Designing a Minibinder for a DUF4406 Domain-Containing Protein

The target was a DUF4406 domain-containing protein from Bacillota, and the sequence used may represent one domain of it.

Target sequence: MRIYISGAITGTNDYMQRFLKAEETLKNDYSVVNPAVVCSMLPINFTHSEYMDVCLVLLEKCDSIYMLKGWETSKGANIELTYAKNRKMNILYEENEDER

The starting design was a minibinder of 87 residues: NSSSYDPYTIFKILKKAGVEGVSSNQLGIFAVQVASIIKELGIPSDELSPEDIVSLLRKFKSNAKNFRAPRSEIREVIEEIVREKSQ

The predicted pose of the binder on its target:
Amino acid sequence: MRIYISGAITGTNDYMQRFLKAEETLKNDYSVVNPAVVCSMLPINFTHSEYMDVCLVLLEKCDSIYMLKGWETSKGANIELTYAKNRKMNILYEENEDER
Amino acid sequence: NSSSYDPYTIFKILKKAGVEGVSSNQLGIFAVQVASIIKELGIPSDELSPEDIVSLLRKFKSNAKNFRAPRSEIREVIEEIVREKSQ
């Protein structure tokens, strides 16, 4: 199964940490597509729309999506979740560490 | 049975070291870049210590703060560290 990590990036100070942690957790059970890693290799002069275009192509190639905590405030993550629902993908949500 | 460093492991090593003036996102992007070089070189985790990884950040701190890895320079330093340990 191939899983895409979705979450807030813009305006956050720890997004790379959260995406990297999620990838390491998920790679035991999934082939992970990490858009934060992919985008970190693209030229910094890409527009937000151009980054989003790349991310949607990556998402299109996945059968599952993993929603990081805080996704609700992210326009990009909401677009990705809507896409996943329309495609009837498997949808997983990051759990709070405080629960245990 | 050594495995290669993954980016999150490198991030944790760098974060624990507490290098001042480098944000969490800067550490994460630097960690991805270092992990990529280590993987390309095929270096197992037991040939490159956590202290060696911290020394990379200290040497390349200004590049990490600008989100730019001087890949060939980092590669050369990593190769030298491993070469010295195997002699």

All structures and binding effects described here, however plausible, were computed rather than measured.

The design sat against the target with its first two helices. From helix 1, Pro7 rested on target Leu20, Tyr8 on target Leu20, Lys21 and Glu24, and Phe11 on target Gln17. In the preceding loop, binder Asp6 lay against target Glu24. From helix 2, Asn25 hydrogen-bonded to the target backbone from Thr12 through Met16, where a loop enters a helix, and Val32 touched target Leu20 and Val37. Each round made one or more swaps in the incumbent, the best design up to that point.

Round 1. Were the binder to take on Asp6Ser, the predicted result would be a large improvement in binding. Asp6 had held its negative charge close to that of target Glu24, whereas the small, neutral serine formed a hydrogen bond with the glutamate. Trading repulsion for a favorable polar contact was the likely source of the gain. This variant became the incumbent.

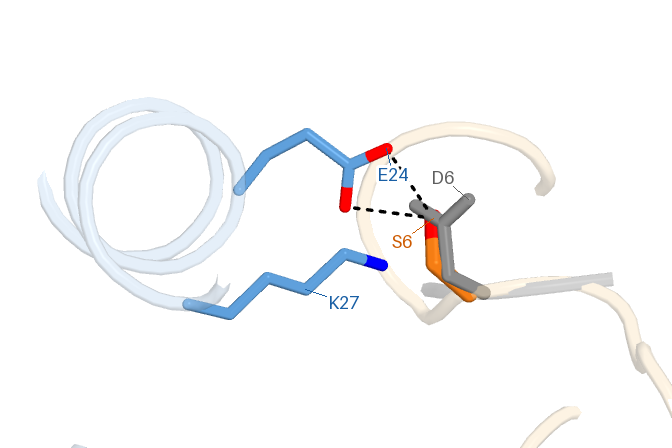
Asp6Ser beside target Glu24 and Lys27, with the old side chain in gray, the new one in orange and target residues in blue. These views use one predicted model apiece and draw its polar contacts as dashes; only those that persist from model to model count as bonds in the text.

Round 2. The Ser6Asp/Val19Ile variant was predicted to bind much less strongly. Aspartate gave up the hydrogen bond and again set like charges together at target Glu24, while binder loop position 19 made no lasting target contact with either side chain. Since round 1 had isolated position 6, the restored charge was the probable cause. The incumbent stayed.

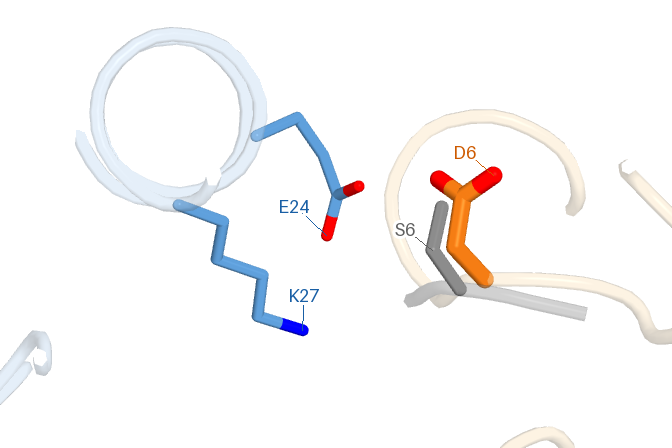
Ser6Asp with target Glu24 and Lys27.

Round 3. Applied to the incumbent, Tyr8Trp/Asp46Ser favored binding in the prediction. Tryptophan kept the tyrosine's contacts with target Leu20, Lys21 and Glu24 and also reached Gln17, and binder Ser24 gained a hydrogen bond to that glutamine. A broad indole ring can cover both a leucine and the nonpolar stems of polar side chains. Binder loop position 46 had no steady contact before or after, making the ring the likelier contributor, though it was not tested alone. Both swaps were carried forward.

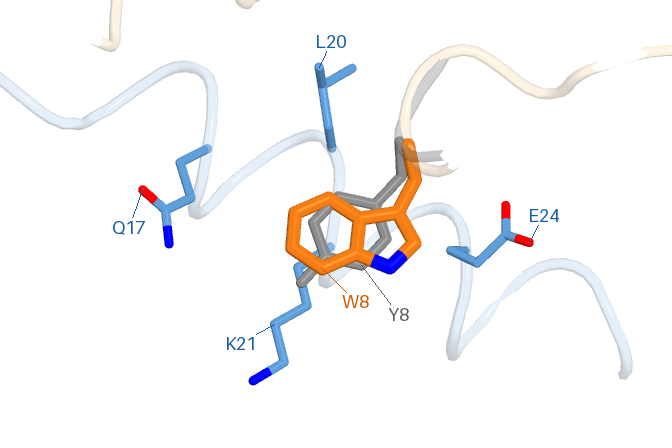
Tyr8Trp with target Gln17, Leu20, Lys21 and Glu24.

Round 4. With Phe11Met/Val32Ile, predicted binding went down sharply. Methionine still touched target Gln17, and isoleucine added target Met16 to the valine's contacts with Leu20 and Val37. Binder Lys15 even gained a hydrogen bond to target Gln17. These contacts did not explain the loss, and neither swap was kept.

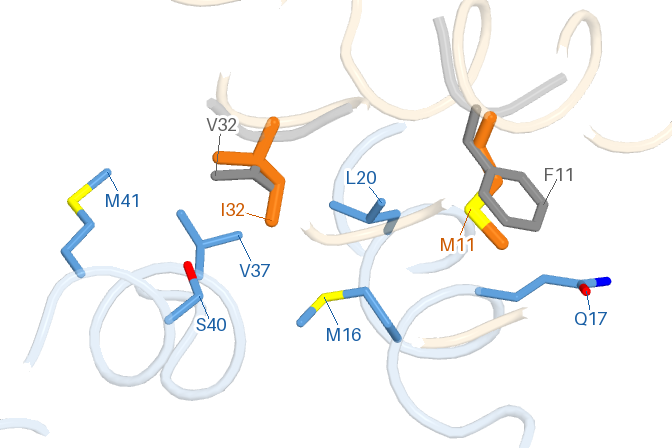
Phe11Met and Val32Ile with target Met16, Gln17, Leu20, Val37, Ser40 and Met41.

Round 5. If Asn25Gln/Val32Ala went ahead, the incumbent was expected to remain the better binder. Glutamine, one carbon longer than asparagine, kept the hydrogen bonds to the backbone of target Tyr15 and Met16 and added another to Tyr15, but lost those to Thr12 and Asn13. The smaller alanine held target Val37 but no longer reached Leu20, and binder Ser24 lost its bond to target Gln17. Either a mismatched amide or thinner nonpolar packing could have been responsible, and the pair was set aside.

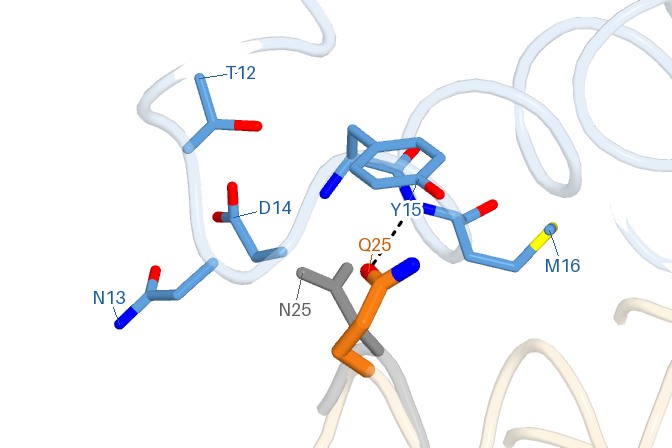
Asn25Gln with target residues Thr12 through Met16.

Round 6. The Phe11Ser/Arg68Phe variant fell far short of the incumbent in predicted binding. Phe11 had lain on target Gln17, and Arg68, in a binder loop, had hydrogen-bonded to the backbone of target Leu42. Serine offers little packing surface and a phenyl ring cannot make that bond, but the variant had no reliable placement from which to judge either effect. It was dropped.

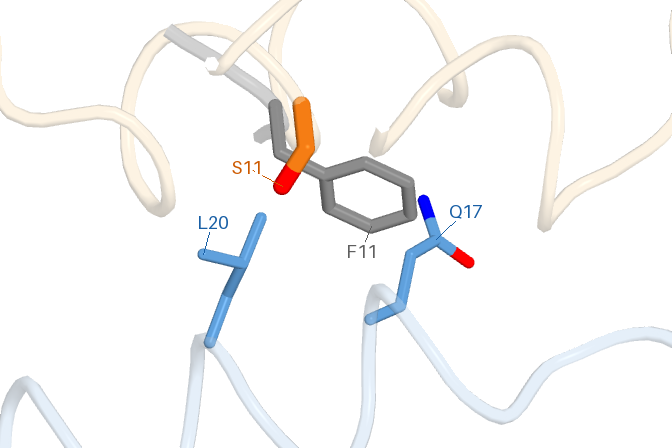
Phe11Ser with target Gln17 and Leu20.

Round 7. Were the binder to adopt Asn25Leu/Val32Tyr, the modelled result would be a large loss of binding. No convincing arrangement of the complex emerged. Leucine resembles asparagine in size but lacks the amide that bonded to the target backbone, and tyrosine may have been too bulky for the valine's place against target Leu20 and Val37. The incumbent was retained.

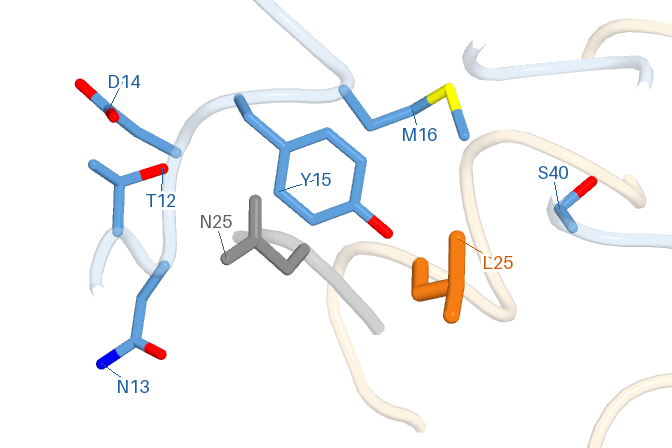
Asn25Leu with target residues Thr12 through Met16 and Ser40.

Round 8. The Gly28Leu variant was predicted to bind far more weakly. Gly28, in binder helix 2, had only grazed target Met16 and Leu20, and with leucine there the binder could not be placed with confidence. Although those neighbors are hydrophobic, the helix probably passed too close to admit a large side chain. Glycine stayed.

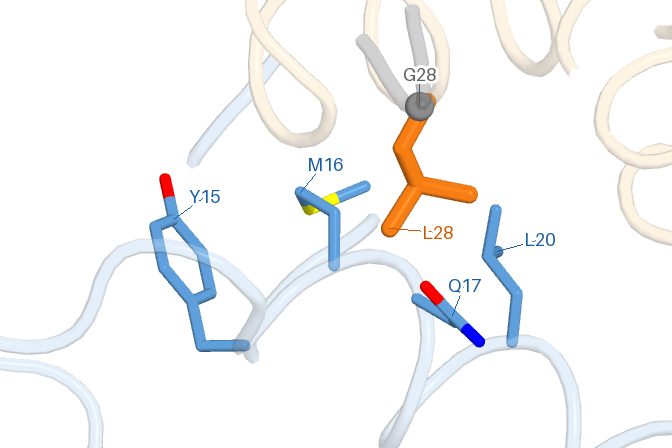
Gly28Leu, laid onto the earlier design's pose, with target Tyr15, Met16, Gln17 and Leu20.

Round 9. Applied to the incumbent, Ser24Glu/Asn25Ser strongly disfavored predicted binding, leaving the binder's position uncertain. Both swaps altered hydrogen-bonding residues of helix 2: Ser24 had bonded to target Gln17, and Asn25 to the target backbone. A serine at 25 was perhaps too short to span the same groups, and a glutamate at 24 may have brought negative charge near target Asp14. Neither was carried forward.

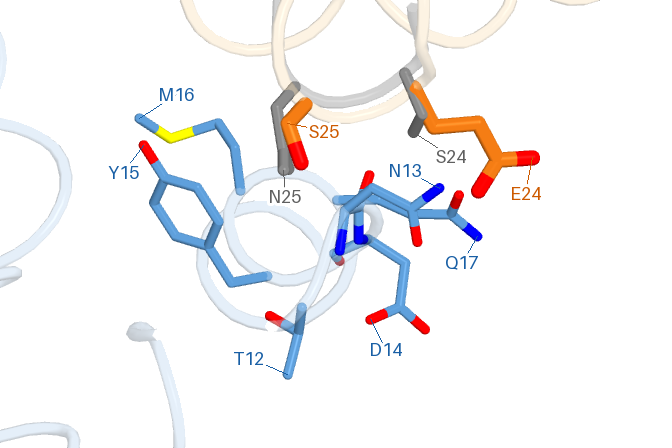
Ser24Glu and Asn25Ser with target residues Thr12 through Gln17.

Round 10. With Trp8Tyr/Ser24Pro, computed binding fell steeply. Tyrosine kept target Leu20, Lys21 and Glu24 but gave up Gln17. Proline lost the serine's hydrogen bond to that same glutamine and merely brushed target Asn13, while binder Ile29 came away from target Met16. The smaller ring and the rigid proline may both have loosened the fit, and the incumbent stood.

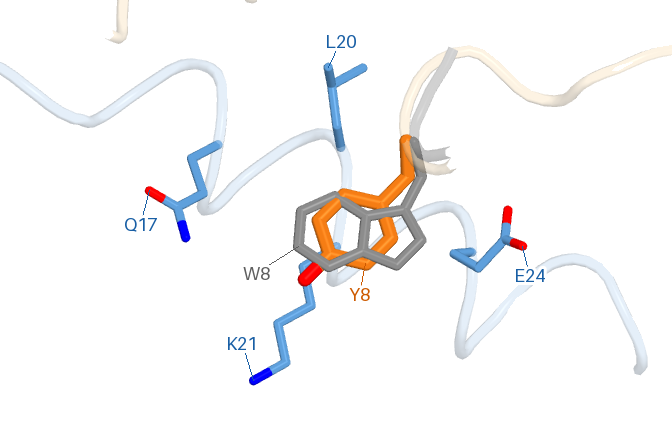
Trp8Tyr with target Gln17, Leu20, Lys21 and Glu24.

Round 11. If Phe11Tyr/Asn25Phe went ahead, the incumbent was predicted to be much the better binder. The variant yielded no dependable model of the complex. Tyrosine added a hydroxyl to the ring that had rested on target Gln17, and phenylalanine replaced a backbone-binding amide with nonpolar bulk. The latter seemed the more disruptive change, but their effects could not be separated. Both were discarded.

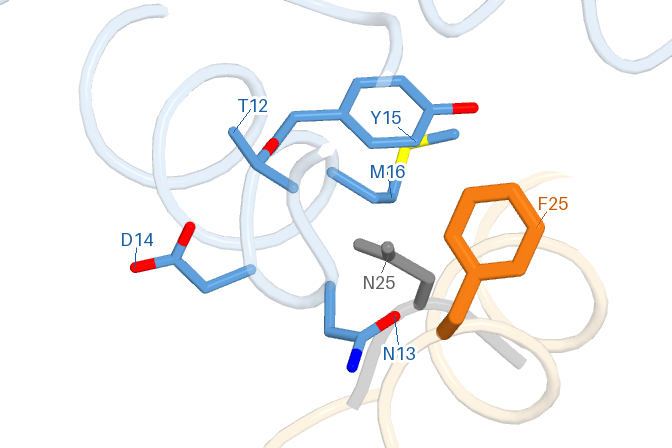
Asn25Phe with target residues Thr12 through Met16.

Round 12. The Pro7Arg/Ser24Thr variant outperformed the incumbent in predicted binding. Proline had touched only target Leu20; arginine kept that contact, extended to Val37 and Glu23, and formed a salt bridge with the glutamate. Its long stem and positive tip appeared to suit a nonpolar patch with an acidic edge. Threonine exchanged the serine's hydrogen bond for packing against target Asp14 and Gln17, and binder Phe11 now reached target Leu20. The gain could not be assigned to either swap alone, and both entered the incumbent.

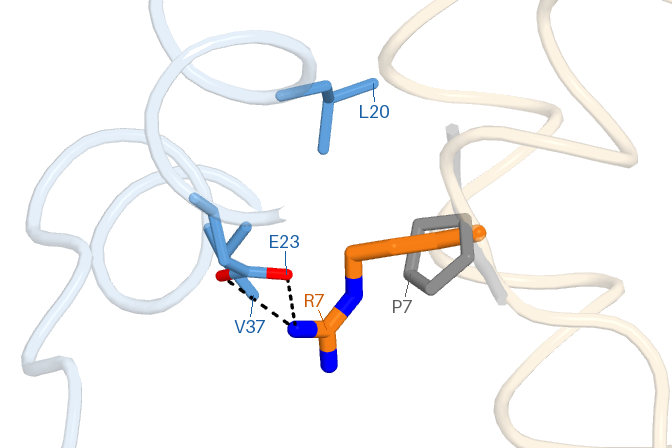
Pro7Arg with target Leu20, Glu23 and Val37.

Round 13. Were the binder to take on Phe67Gly, the expected result would be essentially no change in binding. Neither residue at this loop position held a steady target contact, which probably explained why the ring could be spared. Neighboring binder Arg68 picked up a hydrogen bond to the backbone of target Leu42, without evident benefit. The incumbent was kept.

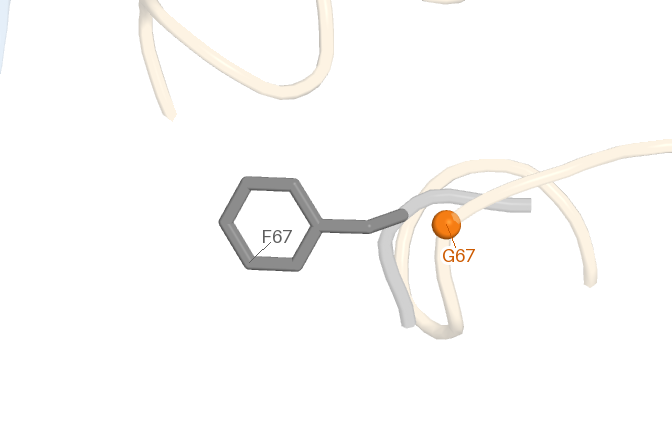
Phe67Gly, with no target residue close enough to be drawn.

Round 14. The Phe11His variant was predicted to bind much less strongly. Histidine touched target Gln17 and Leu20 just as phenylalanine had, and binder Lys15 gained a hydrogen bond to Gln17. However, binder Thr24 lost target Asp14, and binder Ile29 lost target Met16. The smaller, more polar ring may have seated less well and shifted helix 2. Phenylalanine remained.

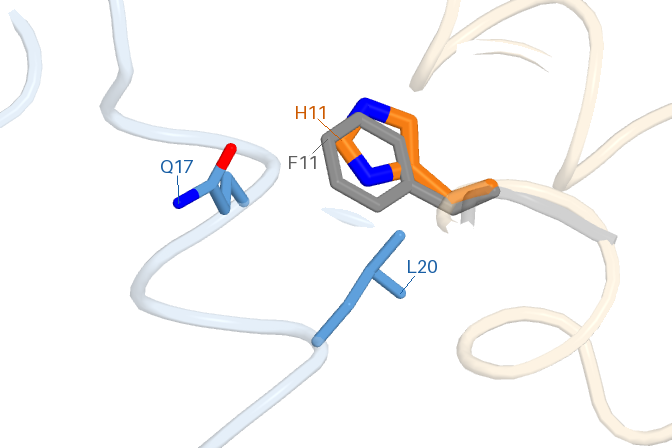
Phe11His with target Gln17 and Leu20.

Round 15. Applied to the incumbent, Asn25Ala heavily disfavored modelled binding. The hydrogen bonds to the backbone of target Thr12, Asn13, Tyr15 and Met16 all vanished, leaving alanine touching only Tyr15, and binder Ile29 again lost target Met16. This single swap, together with the earlier substitutions here, suggested that an amide of just asparagine's reach anchored the binder. It was not adopted.

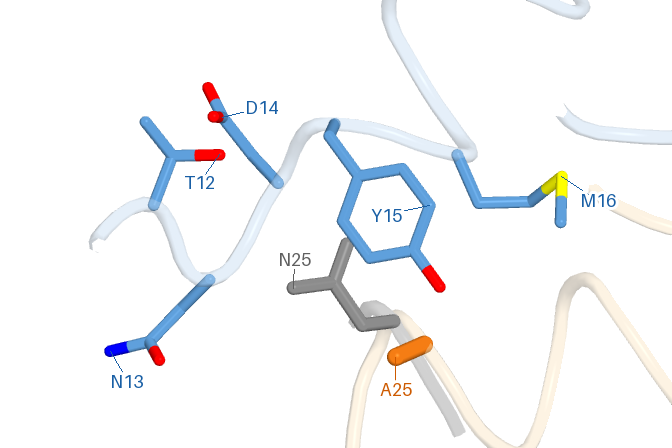
Asn25Ala with target residues Thr12 through Met16.

Round 16. With Phe11Leu, predicted binding went down, though less than with histidine. Leucine kept target Gln17 but not Leu20. Binder Arg7 lost its packing on target Glu23 and binder Ile29 its contact with target Met16, while binder Lys15 again bonded to target Gln17. Hydrophobicity alone appeared insufficient, and the size and flatness of the phenyl ring probably mattered too. The incumbent stayed.

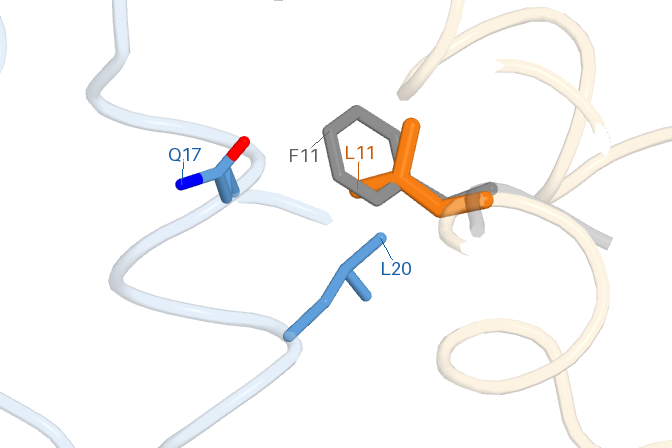
Phe11Leu with target Gln17 and Leu20.

The best design overall was that of round 12, carrying Asp6Ser/Pro7Arg/Tyr8Trp/Ser24Thr/Asp46Ser. It had a confidently modelled interface and was predicted to bind far better than the start.

Final sequence: NSSSYSRWTIFKILKKAGVEGVSTNQLGIFAVQVASIIKELGIPSSELSPEDIVSLLRKFKSNAKNFRAPRSEIREVIEEIVREKSQ

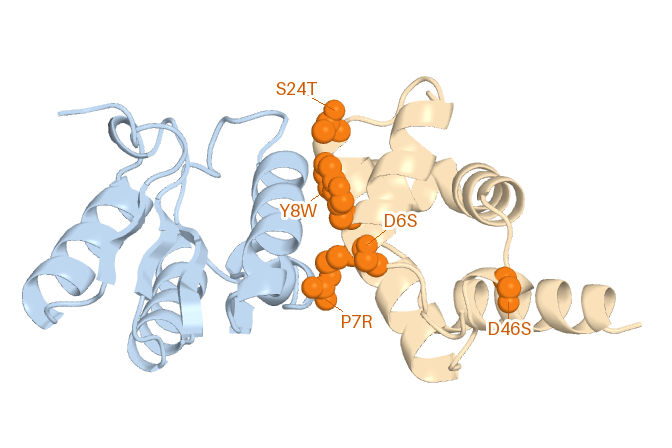
The final complex, with the target in pale blue, the binder in pale orange and side chains that differ from the start as orange spheres.

Against this target, the predictions favored a binder that covered the nonpolar surface of target Met16, Leu20 and Val37 and matched the polar groups around it. The clearest preferences, each supported by single swaps, were for asparagine at binder position 25 to bond with the target backbone, phenylalanine at 11 over target Gln17 and Leu20, glycine rather than a bulky residue at 28, and neutral serine rather than aspartate at 6, near target Glu24. Paired swaps supported a broad tryptophan at 8, an arginine at 7 to meet target Glu23, and a small threonine at 24. Binder Ile29, on target Met16 and Ser40, and Val32, on target Leu20 and Val37, completed the nonpolar contact, though neither was tested alone. The predictions disfavored negative charge beside target Glu24, crowding at position 28, and every tested replacement of Asn25 or Phe11, even in variants that gained a contact elsewhere.